Fitting a minibinder to a bacterial nucleotidyltransferase

A methionine flanked by an arginine and a threonine marked the site on the target, a bacterial nucleotidyltransferase. The starting design, a 63-residue minibinder, met this methionine's loop with two helices and a loop of its own, while its tail reached toward a mixed patch of nonpolar and charged side chains.

Target sequence: MQDFSALLKRLAEAGLDFVIIGGFAAVTHGASYVTQDIDICALLTPENVSRLRQALAEWNPRHRMTPQRLSFLQYPADDQPVKNLCLQTDKGVIDILSSVMGVGEFERLKQQAEEIEVDGTRFRVMSLRDLISAKEALGREKDLLTARELRLIAARRNAG

Starting binder sequence: MEKELIEKYAKELAGEYDPDELREVLRERLREKEGFSEEEIAEFADAFFLYLAFEADIKLIYR

Predicted structure:
């Protein structure tokens, strides 16, 4: 069972600085997107990887891309840098990216991010403009459909 | 040598297929192009996904 609120709250409580991206971000802006995953952008420094491990430890975090579902608590080794973490946990799937195709790195996304509230906790979410750019850069048919919906949402906001 | 092949397939596949599709695409490509046995595919796939997840400087497609 997916529990996006639990995942996001746990990471915020751990002090991780992040921006919500992807399909969940699109939903927060009003898109009709259906998502089974939560995606975030964050700096994947050794300190932040340690924060993620501590925060997610009780939820059995595993690397969902590996056939053996290798444990995030053991892999990668502490001194090995990472660019992305794609995790399955007892609370659901969460992917952490260090950058977003078509948009840029964490600090750029954070500067443009909007704020939302989920179950009483505030989070940064990718701006509508950046989210459109990300979906257009991905370029699959489903991404372009989402970008079109987001553009319609943006047009309604601007037209007042 | 195996590392070079992993890097080749990572560049060819990771930007074109989302992570959930990659396992089967890689399996088919290795069988067809490299003639790998199922055991060789399993070993290569383990290394490939560790490389992709932890070492590659490639932006992944996500949902």
């Amino acid at each position: 069972m997916q529990d996006f609120s639990a995942l996001l709250k746990r990471l915020a409580e751990a002090g991780l600085d992040f921006v919500i991206i992807g399909g969940f971000a699109a939903v927060t802006h009003g898109a009709s997107y259906v998502t089974q995953d939560i995606d975030i952008c964050a700096l994947l420094t050794p300190e932040n990887v340690s924060r993620l491990r501590q925060a997610l430890a009780e939820w059995n975090p595993r690397h969902r891309m590996t056939p053996q579902r290798l444990s995030f608590l053991q892999y990668p080794a502490d001194d090995q840098p990472v660019k992305n973490l794609c995790l399955q946990t007892d609370k659901g799937v969460i992917d952490i990216l260090s950058s977003v195709m078509g948009v840029g790195e964490f600090e750029r996304l954070k500067q443009q991010a909007e704020e939302i509230e989920v179950d009483g906790t505030r989070f940064r979410v990718m701006s509508l403009r950046d989210l459109i750019s990300a979906k257009e850069a991905l370029g699959r048919e489903k991404d372009l459909l989402t970008a079109r919906e987001l553009r319609l949402i943006a047009a309604r906001r601007n037209a007042g | 040598m195996e590392k070079e092949l992993i890097e080749k397939y990572a560049k060819e596949l990771a930007g074109e297929y989302d992570p959930d599709e990659l396992r089967e695409v890689l399996r088919e490509r290795l069988r067809e192009k490299e003639g790998f046995s199922e055991e060789e595919i399993a070993e290569f796939a383990d290394a490939f996904f560790l490389y992709l997840a932890f070492e590659a400087d490639i932006k992944l497609i996500y949902r």

All structures and binding effects described here were inferred by computation, not observed. Each round made one or more replacements in the template, the best binder so far.

The first round changed proline 19 to aspartate, and the variant was predicted to bind worse than the template. Pro19, in a binder loop, had rested against the target's Met65. A charge may suit that nonpolar neighbour poorly, but the variant could not be placed reliably, so its contacts were unknown.

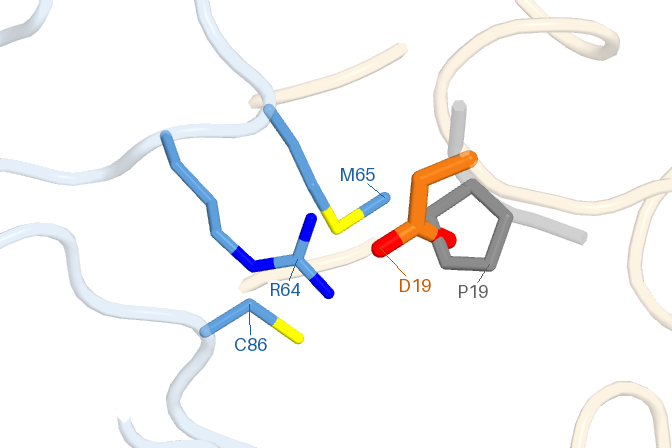
Proline 19 to aspartate, overlaid on the template's pose near Arg64, Met65 and Cys86, with the old side chain gray, the new one orange and target residues blue. Only one of the repeated predictions is pictured each time, with dashes for its possible hydrogen bonds; the text goes by what most predictions agree on, which may be fewer bonds.

Round two combined phenylalanine 49 to methionine, isoleucine 58 to lysine and isoleucine 61 to tyrosine: predicted binding deteriorated. Phe49, in the third helix, had packed against the target's Met65. In the tail, Ile58 had grazed target Asn84, and Ile61 had lain against Leu138 and Arg140. No dependable pose emerged, and no single replacement could be blamed.

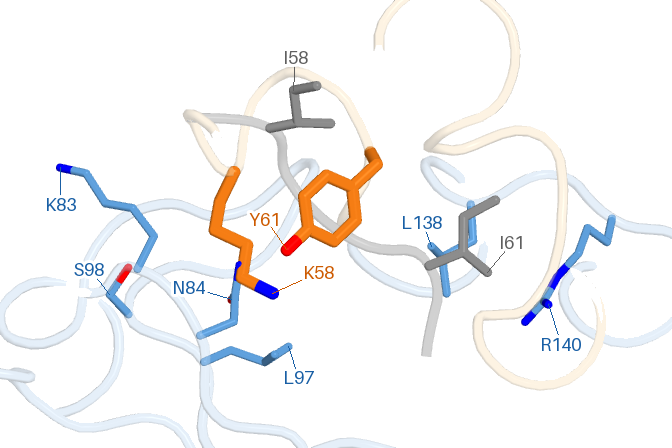
Isoleucine 58 to lysine and isoleucine 61 to tyrosine, overlaid on the template's pose near target Asn84, Leu138 and Arg140.

With tyrosine 62 to valine, the design was modelled to be about as good a binder as the template. This tail tyrosine had touched the target's Ile21, Gly22, Asp39, Leu97 and Val100, with a backbone hydrogen bond to Arg140. Valine kept only Ile21, suggesting that the ring's many contacts added little. The template stayed unchanged.

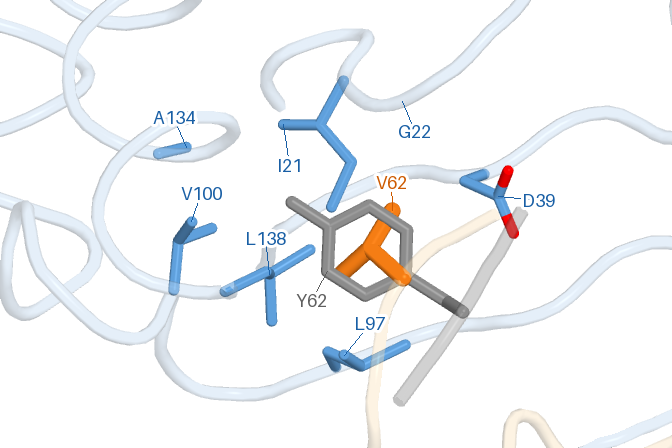
Tyrosine 62 to valine, with target Ile21, Gly22, Asp39, Leu97 and Val100.

According to the prediction, changing phenylalanine 54 to valine made the design bind far better than the template. From the third helix, the ring had pressed on the target's His63, Tyr75 and Pro76, whereas valine met Pro76 and Pro81. Binder Ala45 also gained contact with target Pro67, and binder Asp46 a hydrogen bond to the Gln68 backbone. The smaller side chain perhaps let the helix settle more snugly, although binder Arg23 came near the like-charged target Arg64. This variant became the template.

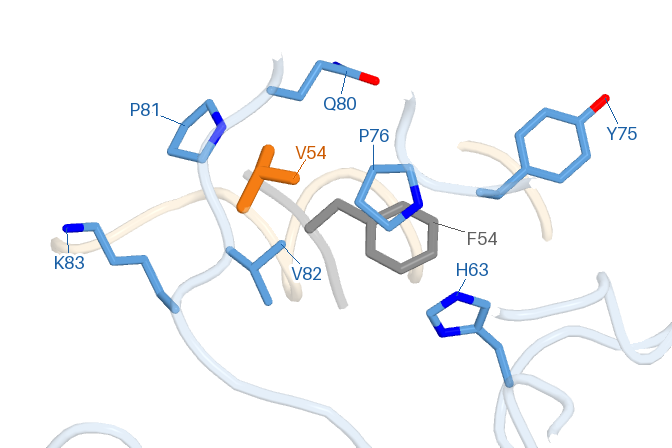
Phenylalanine 54 to valine, with target His63, Tyr75, Pro76 and Pro81.

Next came aspartate 18 to glutamate: computed binding held steady, and the replacement was not kept. The longer loop residue retained its salt bridge to the target's Arg140 and added one to Lys142. Such pairs often yield little, because charges must shed water to form them.

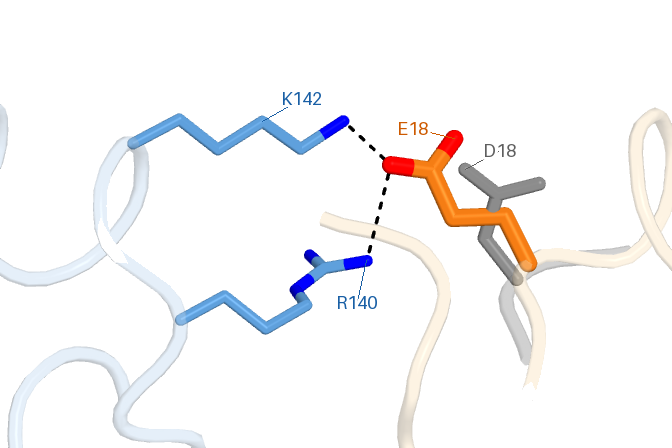
Aspartate 18 to glutamate, with target Arg140 and Lys142.

Changing alanine 42 to threonine gave a better predicted binder than the template. At this third-helix position, alanine had touched the target's Pro67, while threonine lay against Gln68. Its extra bulk may have fitted that loop more closely. The replacement was carried forward.

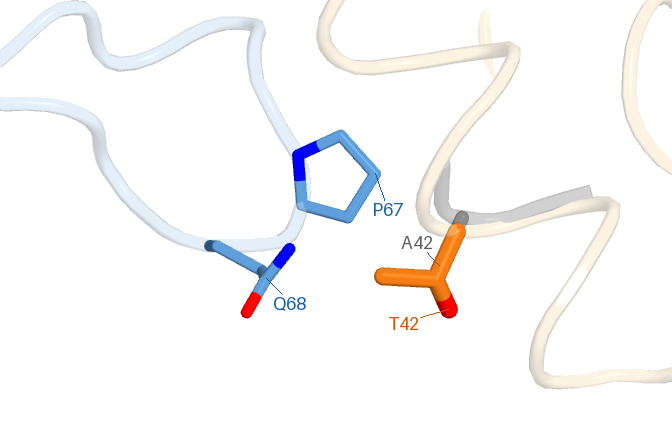
Alanine 42 to threonine, with target Pro67 and Gln68.

Round seven joined arginine 23 to glutamine, aspartate 46 to glutamate and arginine 63 to lysine, and the variant was expected to bind worse than the template. On the helices, Gln23 and Glu46 still hydrogen-bonded to the target backbone, at Met65 and Gln68. At the binder's end, Lys63 lost arginine's salt bridges to target Asp39 and Asp95, making a backbone hydrogen bond with target Gly23 instead. That loss was a plausible cause, though it was not isolated.

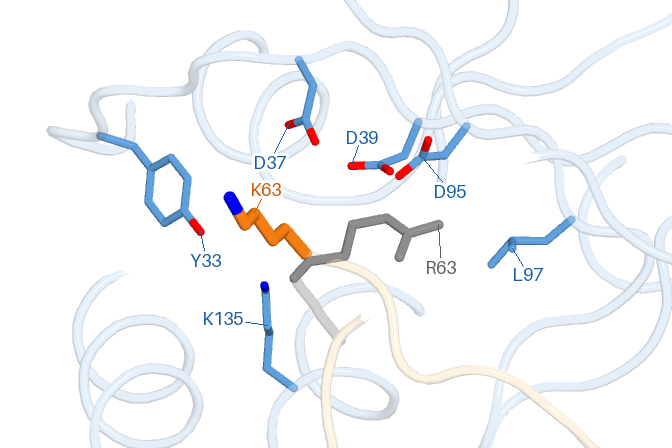
Arginine 63 to lysine, with target Asp37, Asp39 and Asp95.

Round eight brought glutamate 55 to serine, lysine 59 to glutamine and tyrosine 62 to glutamine: modelled binding stayed level with the template. Position 55 only brushed the target's Lys83 either way. Lys59 and Tyr62 scarcely reached the target in this template, whereas Gln59 hydrogen-bonded to its Ser99 and touched Met101, and Gln62 met Leu138 and Arg140. The added contacts brought no evident net gain, and the template stood.

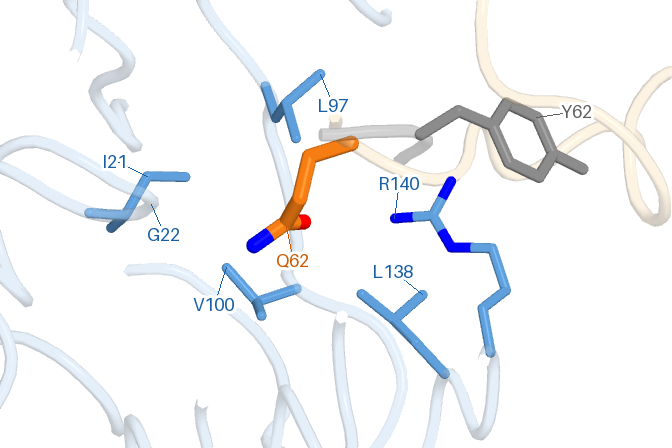
Tyrosine 62 to glutamine, with target Val100, Leu138 and Arg140.

With leucine 50 to proline, the design was computed to be a far worse binder than the template. Leucine had nestled against the target's His63, Leu70 and Tyr75, and proline kept the latter two while exchanging His63 for Thr66. Lacking an amide hydrogen, proline probably distorted the third helix, where Thr42 and Asp46 also lost packing contacts.

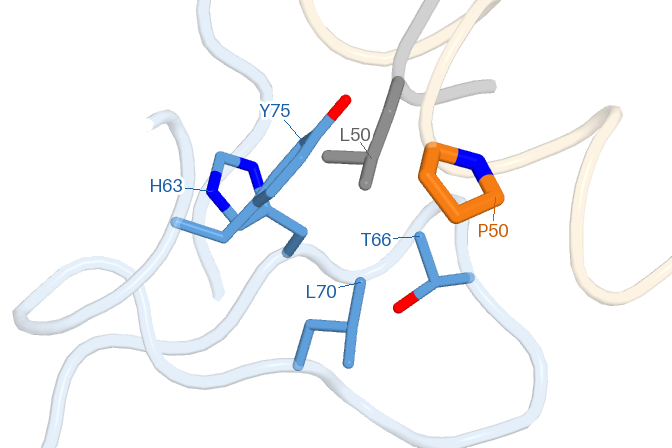
Leucine 50 to proline, with target His63, Thr66, Leu70 and Tyr75.

Round ten combined alanine 56 to proline, lysine 59 to glutamine and tyrosine 62 to glutamine, and by prediction the variant bound better than the template. Pro56 touched the target's Lys83 more lightly than alanine had. Gln59 again engaged target Ser99 and Met101, while Gln62 lay against Val100, Met101 and Leu138 and hydrogen-bonded to the Met101 backbone. Since the same glutamines had brought no gain alongside Ser55, proline may have helped by stiffening the loop after the helix, but it was never tried alone. All three replacements entered the template.

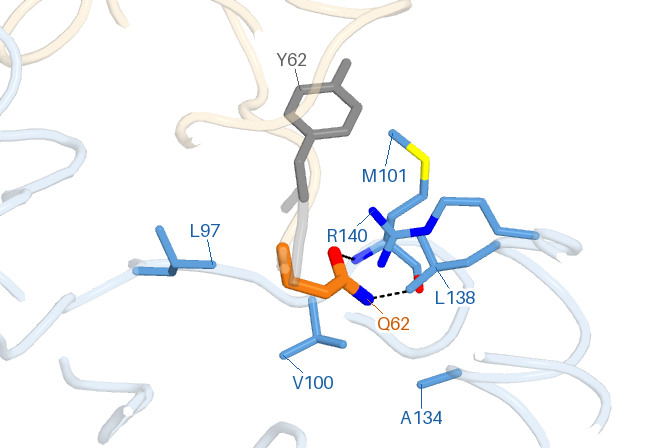
Tyrosine 62 to glutamine, with target Val100, Met101 and Leu138.

Then came lysine 33 to arginine: predicted binding was essentially unchanged. Neither side chain made lasting contact with the target from this second-helix position, and lysine stayed.

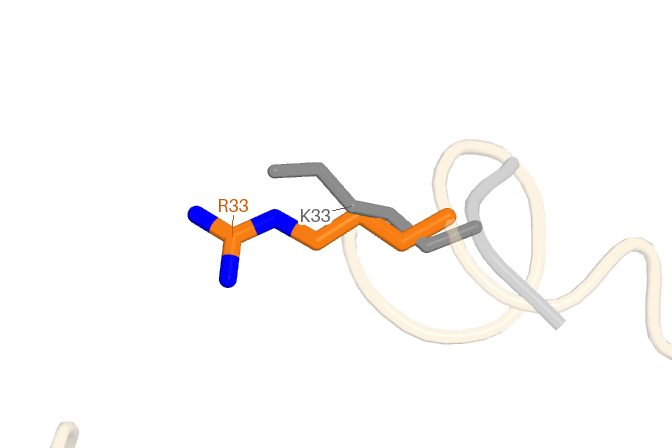
Lysine 33 to arginine, with no target residue near enough to draw.

Changing alanine 53 to leucine produced a worse modelled binder than the template. This third-helix residue kept its backbone hydrogen bonds with the target's Lys83 and Asn84. Leucine also reached target His63, but binder Leu50 lost its own contact there, and binder Gln62 lost its bond to Met101. The larger side chain seemed to crowd its neighbour.

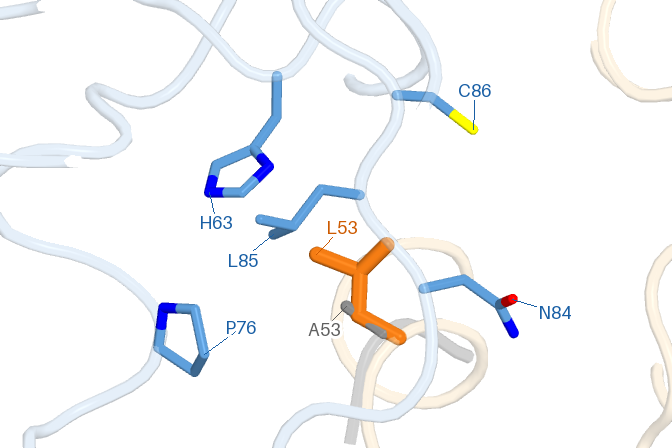
Alanine 53 to leucine, with target His63, Pro76, Asn84 and Cys86.

The variant with threonine 42 to valine was predicted to bind no differently from the template, and was not adopted. Both side chains lay against the target's Pro67 and Gln68, suggesting that branched shape mattered more than the hydroxyl. New backbone hydrogen bonds from binder Pro56 and Ile58 to target Lys83 gave no apparent advantage.

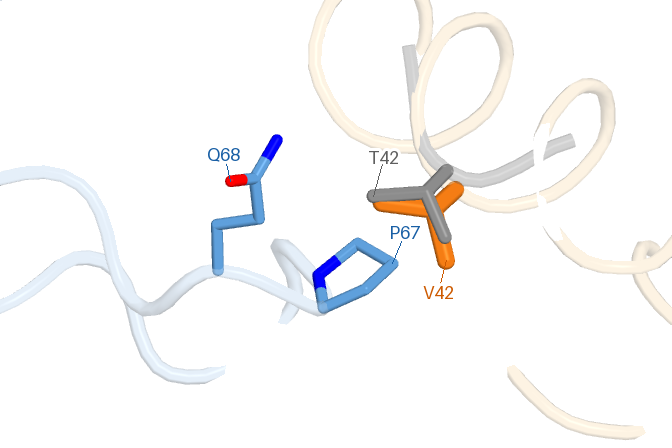
Threonine 42 to valine, with target Pro67 and Gln68.

Round fourteen grouped arginine 23 to lysine, alanine 45 to valine and leucine 52 to valine: computed binding fell below the template's. Lys23 still touched the target's Met65 but lacked arginine's hydrogen bond to the Arg64 backbone. In the third helix, Val45 stayed on target Pro67 and position 52 remained peripheral. Binder Thr42, Leu50 and Gln62 also lost contacts, so the cost could not be assigned to one change.

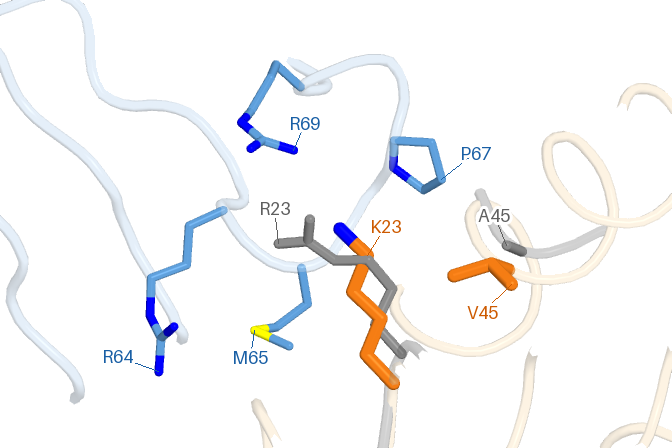
Arginine 23 to lysine and alanine 45 to valine, with target Arg64, Met65, Pro67 and Arg69.

With glutamine 59 to leucine, glutamine 62 to arginine and arginine 63 to lysine, the design was a poorer predicted binder than the template. Leu59 let go of the target's Ser99 and Met101, and Arg62 sat near the like-charged target Arg140. Lys63 gave up salt bridges to target Asp37, Asp39 and Asp95, a cluster suited to arginine's broad charged group. Any of these changes could have loosened the tail.

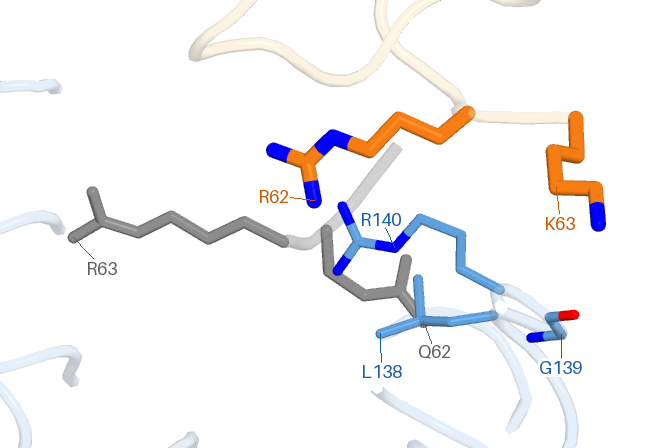
Arginine 63 to lysine and glutamine 62 to arginine, with the template overlaid on the new pose near target Leu138, Gly139 and Arg140.

According to the prediction, changing glutamine 59 to glutamate left binding about equal to the template's. The similarly shaped glutamate preserved the contacts with the target's Ser99 and Met101. It gained a hydrogen bond to the Met101 backbone as binder Gln62 lost one, possibly an even trade. Glutamine was retained.

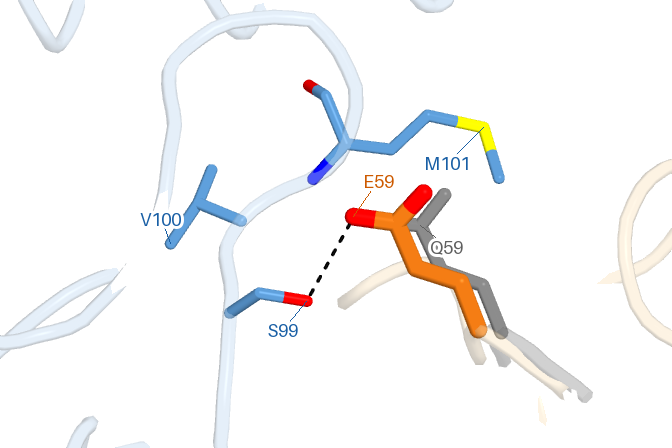
Glutamine 59 to glutamate, with target Ser99, Val100 and Met101.

The best design came from round ten and was predicted to bind far better than the start, with a confidently modelled interface. It carried alanine 42 to threonine, phenylalanine 54 to valine, alanine 56 to proline, lysine 59 to glutamine and tyrosine 62 to glutamine.

Final binder sequence: MEKELIEKYAKELAGEYDPDELREVLRERLREKEGFSEEEITEFADAFFLYLAVEPDIQLIQR

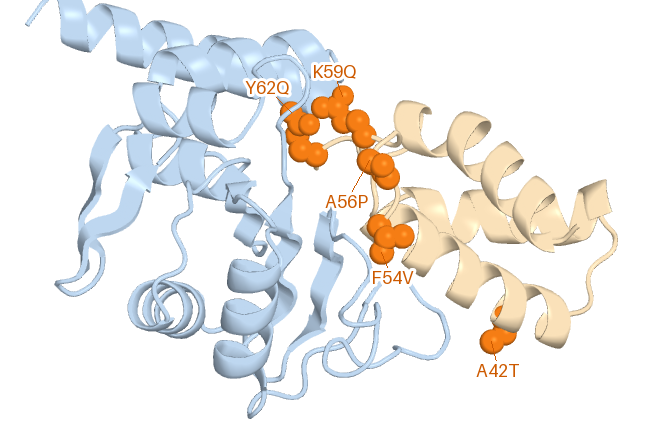
The final complex, with the target pale blue, the binder pale orange and side chains that differ from the start as orange spheres.

For this target, the predictions favored a closely fitted third helix. On the binder, that meant a compact valine at 54 against the target's Pro76 and Pro81, a small branched residue at 42, leucine at 50, and alanine at 53, where the two backbones paired. The best design also kept Pro19, Arg23 and Phe49 around the target's Met65, and Asp46 against its Gln68, although only Pro19 was tested alone. In the tail, grouped replacements favored proline at 56, glutamine at 62 and arginine at 63 facing the target's aspartates, while glutamine and glutamate served equally at 59. The predictions disfavored proline at 50, added bulk at 53, phenylalanine at 54 and aspartate at 19, and both variants with lysine at 63 fared worse. Extra contacts alone did not ensure better predicted binding.